A tyrosine on a beta strand lay at the centre of the site, flanked by a loop and a short helix. It belonged to the target, a bacterial DUF3850 domain-containing protein, and the binder was an antibody Fv. All structures and outcomes described here were computed, and none was measured in an assay.

Target sequence: MSKTHHLKTDHDMFRAVIAGKKTCEIRFDDRGFKVGDTLILKETLYTGEEMKGSESMPLIYTGYEHMTKIKHILRGPVYGLMEGWVILSI

Starting Fv: VH: EVKLVESGGGLVQPGGSLSLSCAASGFTFSDYWMTWVRQPPGKALEWLALIRTARQGSTTEYSASVKGRFTISRDNSQSILYLQMNALRAEDSATYYCTRHNIELRAMDYWGQGTTLTVSS VL: DIQMTQSPASLSVSVGETVTITCRATKNVNKYLAWYQQKQGRSPQLLVYAASNLLDGVPSRFSGSGSGTQFSLRINSLQSEDFGNYYCQHNMEMPLTFGGGTKLEIK

The two are predicted to dock like this:
Amino acid sequence: MSKTHHLKTDHDMFRAVIAGKKTCEIRFDDRGFKVGDTLILKETLYTGEEMKGSESMPLIYTGYEHMTKIKHILRGPVYGLMEGWVILSI
Amino acid sequence: EVKLVESGGGLVQPGGSLSLSCAASGFTFSDYWMTWVRQPPGKALEWLALIRTARQGSTTEYSASVKGRFTISRDNSQSILYLQMNALRAEDSATYYCTRHNIELRAMDYWGQGTTLTVSS
Amino acid sequence: DIQMTQSPASLSVSVGETVTITCRATKNVNKYLAWYQQKQGRSPQLLVYAASNLLDGVPSRFSGSGSGTQFSLRINSLQSEDFGNYYCQHNMEMPLTFGGGTKLEIK
Repeated sequence: MSKTHHLKTDHDMFRAVIAGKKTCEIRFDDRGFKVGDTLILKETLYTGEEMKGSESMPLIYTGYEHMTKIKHILRGPVYGLMEGWVILSI
Repeated sequence: EVKLVESGGGLVQPGGSLSLSCAASGFTFSDYWMTWVRQPPGKALEWLALIRTARQGSTTEYSASVKGRFTISRDNSQSILYLQMNALRAEDSATYYCTRHNIELRAMDYWGQGTTLTVSS
Repeated sequence: DIQMTQSPASLSVSVGETVTITCRATKNVNKYLAWYQQKQGRSPQLLVYAASNLLDGVPSRFSGSGSGTQFSLRINSLQSEDFGNYYCQHNMEMPLTFGGGTKLEIK
């Protein structure tokens, strides 16, 4: 059975995906990504870096979302990609 | 040609209910987010509700002014958007517009002609 | 919620003049601001998306500008068909609120 994964997505990265310019996701695979799984990319108001650096920038979703599917998975360690990390083609 | 046609407006007493519908044609309805926007006579536009695609689970967003009273829904097989309105108040009197939300543009790129609701005693 | 303040509320001008309408957001909305035109007795129509992009078919005398919290719609060489109401709307985060509108009237 295919799974659905909800991923926090920085605003700039979200825009690049919508425009068709960004066609991959780089993630630590803590949830068992598989080819054919669905990704729901959820745009956040603040970037991941901003949220780490400031208590005044909490996790807030803009309400904009994009659905895509995993077409291919490159699993580390390989080509400088660390063990446990994956590149998801979308 | 993209076309949105609202219907179901009318005269209702305070506390009453009414359901609006919007017939969509000329595009793949199920691929688009849809919204309702209203405009009281002589006043500004007010965004009310949004429904996402079936593939996204038809999830919804509401303005605070209607949350809990209005329900947006869609029938993708018939290409119809709905707005169920309950507990109506005088301030809900307005023209109601069905709109298509284009996520790439981040804007409502097509609007219907509107249907008018009057809530009066 | 993000509030949008539009100015002026109304404006009387002559055909051929240049008009600028402004819109201010209470929070940063990046470039996610749309402009709509609503002629008397008609439904709104999209003119500008993402602050500065004209929808296909919109005359080049219209231009949008701004980012962050300050935005403008400019109409050069106003034509008789341009009279009506203009609304800005942010599309940064839900709820997607509109400005109060600007009524553009013939002098």

Numbering runs sequentially along each chain, with H: marking the heavy chain, L: the light chain and no prefix the target. At the start, the central Tyr64 was surrounded by H:Trp33, H:His101, H:Ile103, H:Arg106, L:Asn91 and L:Met94. CDR-H2 followed the strand toward Met67, while CDR-L1 met His11 on the helix. Each design was made from the best so far, called the baseline, and compared with it.

The first design, H:W33F+L:E93K+L:M94Y, ranked far worse. H:Trp33 in CDR-H1 had rested against Tyr64. In CDR-L3, L:Glu93 had touched Thr62, and L:Met94 had lain across Gly63 and Tyr64 while its backbone hydrogen-bonded to that of Thr62. The variant could not be placed reliably on the target. A rigid tyrosine may have fitted poorly where methionine could bend, but no single edit could be blamed.

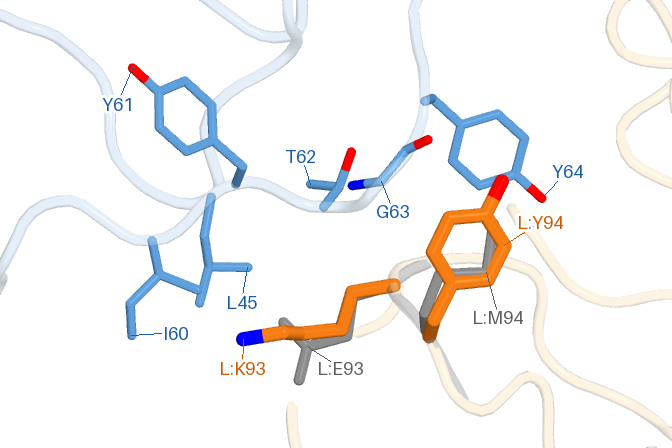
L:M94Y and L:E93K laid onto the earlier pose near Thr62, Gly63 and Tyr64, with old side chains gray, new ones orange and target residues blue. Here and below, any dashes link polar atoms that lie close in one sampled model; the text counts only contacts that most of the models share.

With H:H101V+H:R106V, predicted binding was far weaker. Both CDR-H3 residues had packed against Tyr64, the histidine also hydrogen-bonding to it and the arginine forming a salt bridge with Glu43. No dependable pose emerged, plausibly because short, nonpolar valines could supply neither the reach nor the polar bonds.

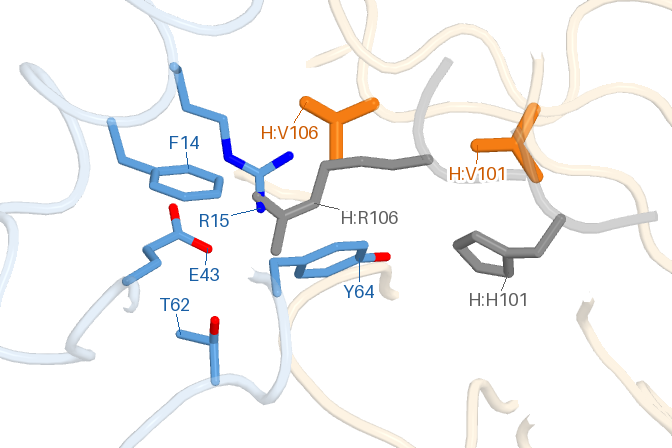
H:H101V and H:R106V beside Glu43 and Tyr64.

H:H101N alone underperformed in silico. Asparagine can form hydrogen bonds, yet it kept no stable contact with the target, and neighbouring H:Ile103 also came away from Tyr64. Polarity was apparently not enough, and the size and shape of the histidine ring probably mattered too.

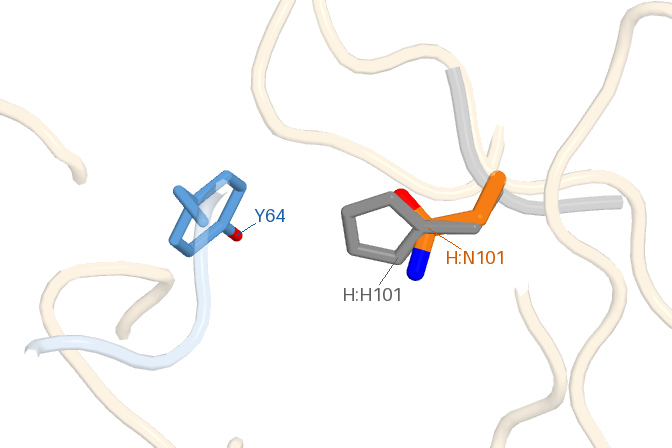
H:H101N next to Tyr64.

H:R55N+H:I103T+L:E93D ranked about level with the baseline, which was retained. In CDR-H2, asparagine touched Met67 as arginine had, suggesting that this contact needed no positive charge. Aspartate likewise preserved the contact with Thr62, while the smaller threonine at H:103 only grazed Tyr64.

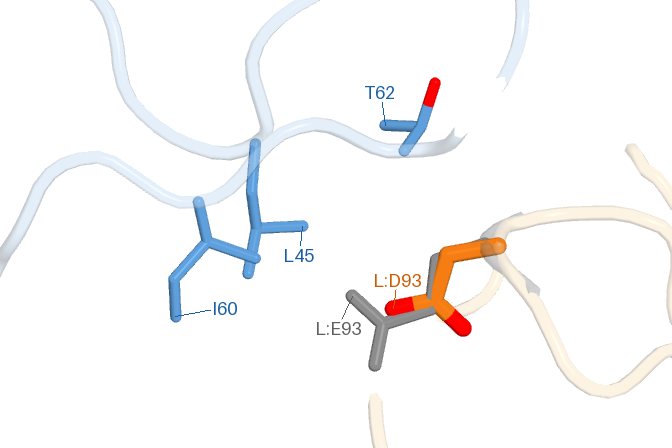
L:E93D near Leu45, Ile60 and Thr62.

H:R106N+L:N91D was expected to be a much weaker binder. It removed the arginine that paired with Glu43 and altered L:Asn91 in CDR-L3, which had hydrogen-bonded to Tyr64 through both backbone and side chain. The modelled pose was too uncertain to read. Losing a positive charge and adding a negative one may both have been unfavorable near a target glutamate.

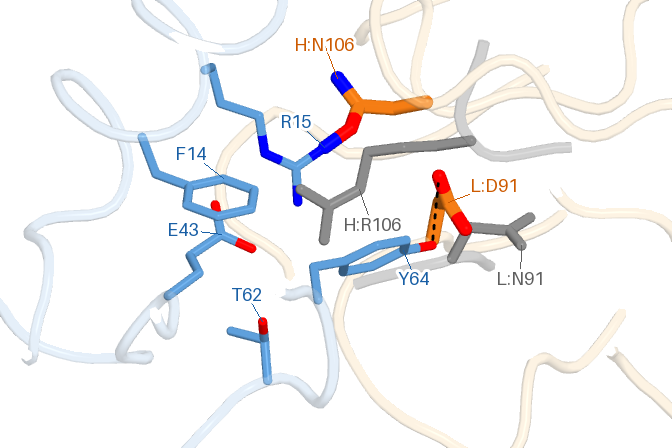
H:R106N and L:N91D around Glu43 and Tyr64.

H:H101V+L:Y32Q also ranked far worse. Besides replacing the histidine at Tyr64, it removed the CDR-L1 tyrosine that had stacked against His11 and hydrogen-bonded to it. Again there was no trustworthy pose. Two rings at separate parts of the site had gone together, so their contributions could not be told apart.

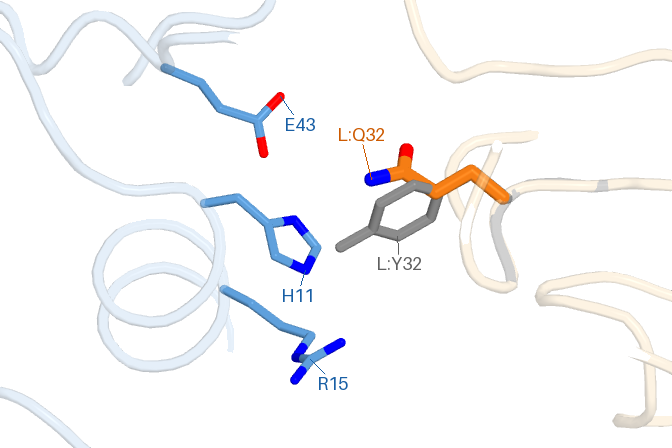
L:Y32Q laid onto the earlier pose, with His11, Arg15 and Glu43.

H:W33Y+H:R55Q+L:M92I outperformed the baseline in silico and replaced it. H:Tyr33 kept an aromatic ring against Tyr64 and added a hydrogen bond to the backbone of Glu65, while H:Gln55 maintained the contact with Met67. In CDR-L3, L:Met92 had only brushed several residues, whereas the branched isoleucine settled against Leu45. Elsewhere, H:Gln56 began packing against Glu65 and L:Asn30 lost its hydrogen bond to His11. Both the new backbone bond and the hydrophobic pairing were plausible contributors.

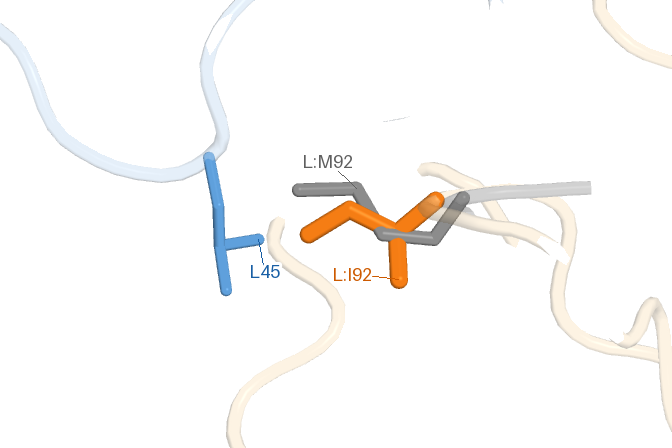
L:M92I beside Leu45.

Predicted binding was stronger with L:E93M, which was carried forward. Glutamate had touched only Thr62, but methionine reached Leu45 as well. Because the edit stood alone, the gain was its own, and it probably came from setting a flexible, nonpolar chain instead of a carboxylate beside the leucine.

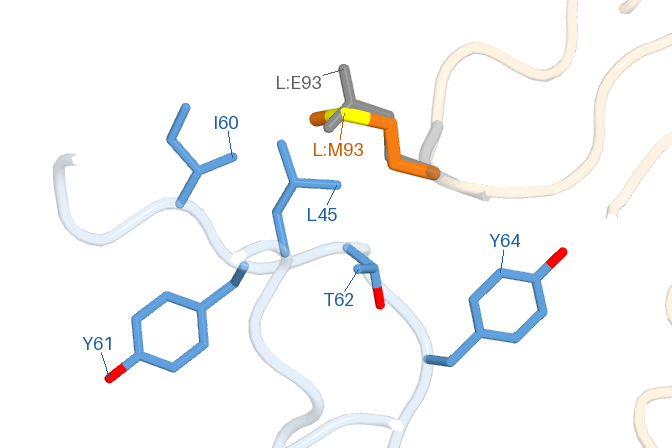
L:E93M among Leu45, Ile60 and Thr62.

L:Y32F left the ranking essentially unchanged and was not adopted. In this baseline, L:Tyr32 hydrogen-bonded to Arg15. Phenylalanine gave up that bond but packed against His11 and Arg15, and L:Ile92 also reached His11. Meanwhile, H:Arg52 lost a salt bridge that it had by then formed with Glu65. The gains and losses seemed to balance, so the hydroxyl appeared dispensable.

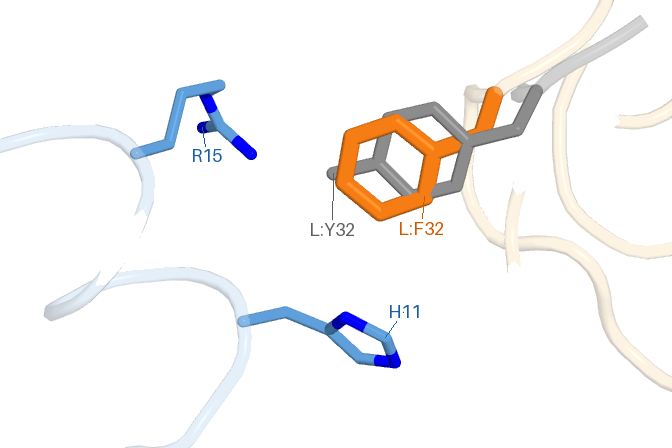
L:Y32F facing His11 and Arg15.

L:M93F ranked worse. Phenylalanine touched Leu45 and Thr62 just as methionine had, so the contacts did not explain the decline. A rigid ring may simply have suited this surface less well than a flexible chain.

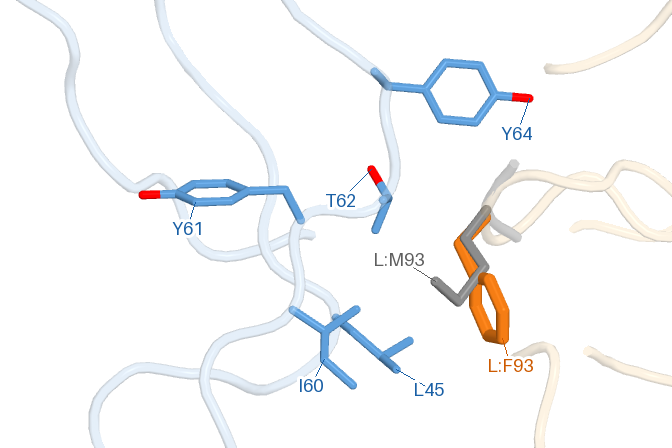
L:M93F against Leu45 and Thr62.

For H:I103T+H:R106G, predicted binding was weaker. Isoleucine had by now spanned Ile18 and Tyr64, but threonine reached only the tyrosine. Glycine, having no side chain, lost both the Glu43 salt bridge and the packing against Tyr64. The H:Arg52 salt bridge disappeared too, and a new hydrogen bond from the L:Asn91 backbone to Arg15 evidently did not compensate.

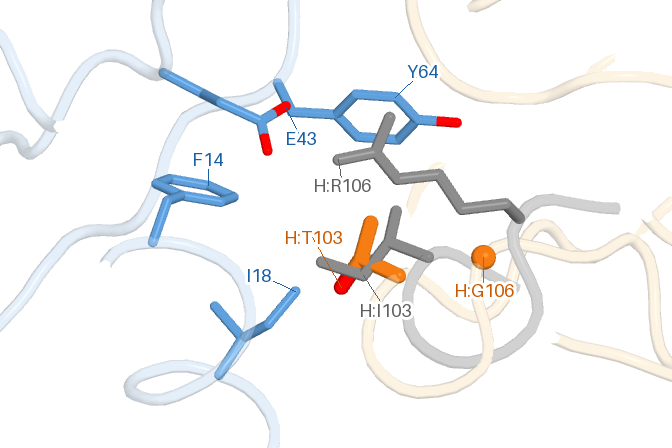
H:I103T and H:R106G with Ile18, Glu43 and Tyr64.

H:R106H+L:N30L underperformed in silico by a wide margin. Histidine still lay against Tyr64 but formed no salt bridge with Glu43, as expected of a shorter and mostly neutral side chain, and H:Ile103 slipped off Ile18. In CDR-L1, leucine packed against His11, which asparagine had scarcely reached. The lost charge pair was the likelier cause, although neither edit was isolated.

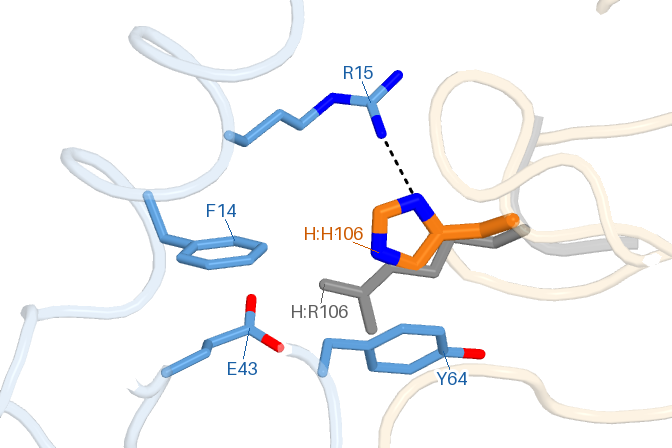
H:R106H near Glu43 and Tyr64.

H:Q56N+L:N30L was expected to be a stronger binder and became the baseline. In CDR-H2, glutamine had packed against Glu65 and bonded to its backbone. The shorter asparagine lay against His66 instead, and adjacent H:Gln55 gained a hydrogen bond to the backbone of Met67. L:Leu30 again covered His11, now joined by L:Tyr32 and L:Ile92. Credit could not be divided between the edits, but the leucine was clearly compatible with a better ranking, which deepened the suspicion on H:R106H in the previous design.

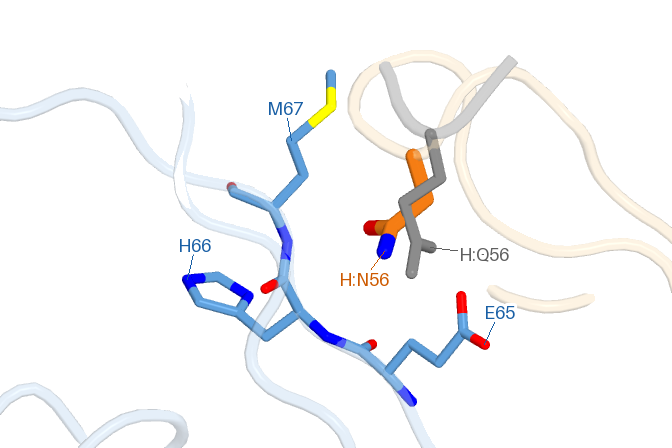
H:Q56N alongside Glu65, His66 and Met67.

H:N56F+L:I92F ranked below this baseline. H:Phe56 found no lasting contact, and the bond between H:Gln55 and Met67 was lost. L:Phe92 kept Leu45 but no longer touched His11. Although L:Tyr32 gained a hydrogen bond to His11 and L:Leu96 reached Tyr64, the larger rings themselves engaged less of the target than the residues they replaced.

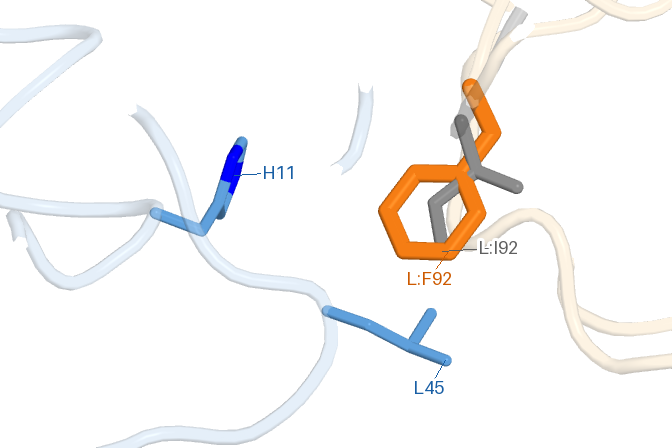
L:I92F with His11 and Leu45.

H:N56K weakened predicted binding. Lysine did not hold the contact with His66, and H:Gln55 again lost its bond to the Met67 backbone. Since that bond had been absent with glutamine, phenylalanine and lysine at H:56, the compact asparagine may have helped position its neighbour.

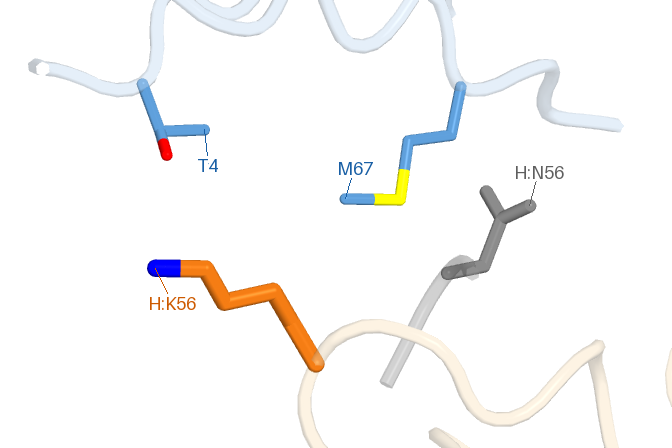
H:N56K near Thr4 and Met67, with the old binder laid onto the new pose.

H:T59Y+H:H101W+L:K31E ranked far worse. Tryptophan packed against Tyr64 without the histidine's hydrogen bond, and H:Ile103 exchanged Ile18 for Phe14. In CDR-H2, H:Thr59 had only skimmed Glu65, tyrosine made no consistent contact, and H:Gln55 and H:Asn56 lost their backbone bond and packing, respectively. In CDR-L1, glutamate replaced a lysine that had no stable contact and formed a salt bridge with Arg15. That new pair did not rescue the design, perhaps because the bulkier heavy-chain residues disturbed the fit.

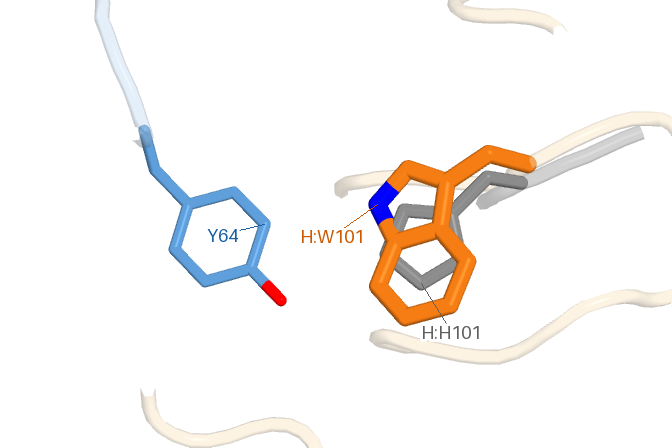
H:H101W against Tyr64.

The best design overall therefore carried H:W33Y+H:R55Q+H:Q56N+L:N30L+L:M92I+L:E93M. It ranked far better than the starting Fv, and its interface was modelled with confidence.

Final Fv: VH: EVKLVESGGGLVQPGGSLSLSCAASGFTFSDYYMTWVRQPPGKALEWLALIRTAQNGSTTEYSASVKGRFTISRDNSQSILYLQMNALRAEDSATYYCTRHNIELRAMDYWGQGTTLTVSS VL: DIQMTQSPASLSVSVGETVTITCRATKNVLKYLAWYQQKQGRSPQLLVYAASNLLDGVPSRFSGSGSGTQFSLRINSLQSEDFGNYYCQHNIMMPLTFGGGTKLEIK

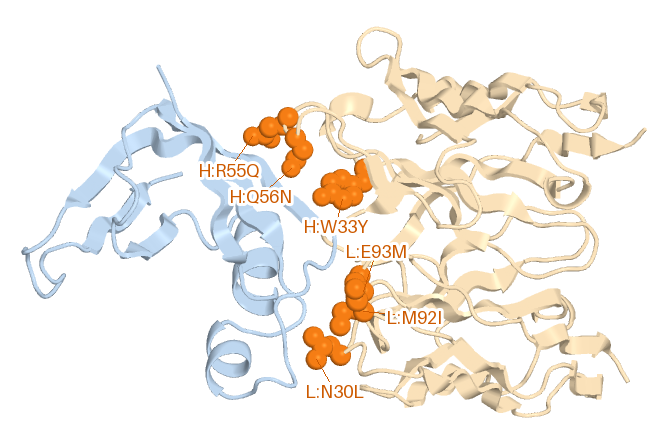
The whole final complex, with the target pale blue, the binder pale orange and side chains that differ from the start as orange spheres.

The predictions favored a binder that enclosed Tyr64 with both packing and polar bonds. H:His101 supplied a ring and a hydrogen bond, and H:Arg106 supplied a long, positive side chain that also reached Glu43. Every design that replaced either ranked worse, although only the histidine was edited alone. H:Tyr33, H:Ile103, L:Asn91 and L:Met94 completed the enclosure, with the isoleucine and H:Glu104 extending it to Ile18 on the helix.

Along the strand, the predictions favored polar side chains able to bond to the target's backbone: H:Arg52 at Gly63, H:Tyr33 at Glu65 and H:Gln55 at Met67, with a small asparagine at H:56. Around His11, Leu45 and Thr62, they favored aliphatic residues, namely L:Leu30, L:Ile92 and most clearly L:Met93, beside an aromatic ring at L:32. The changes to avoid, on the same computed evidence, were shortening or neutralizing H:Arg106, replacing H:His101, putting lysine at H:56, and adding phenylalanine bulk at L:93 or, less certainly, at L:92 and H:56.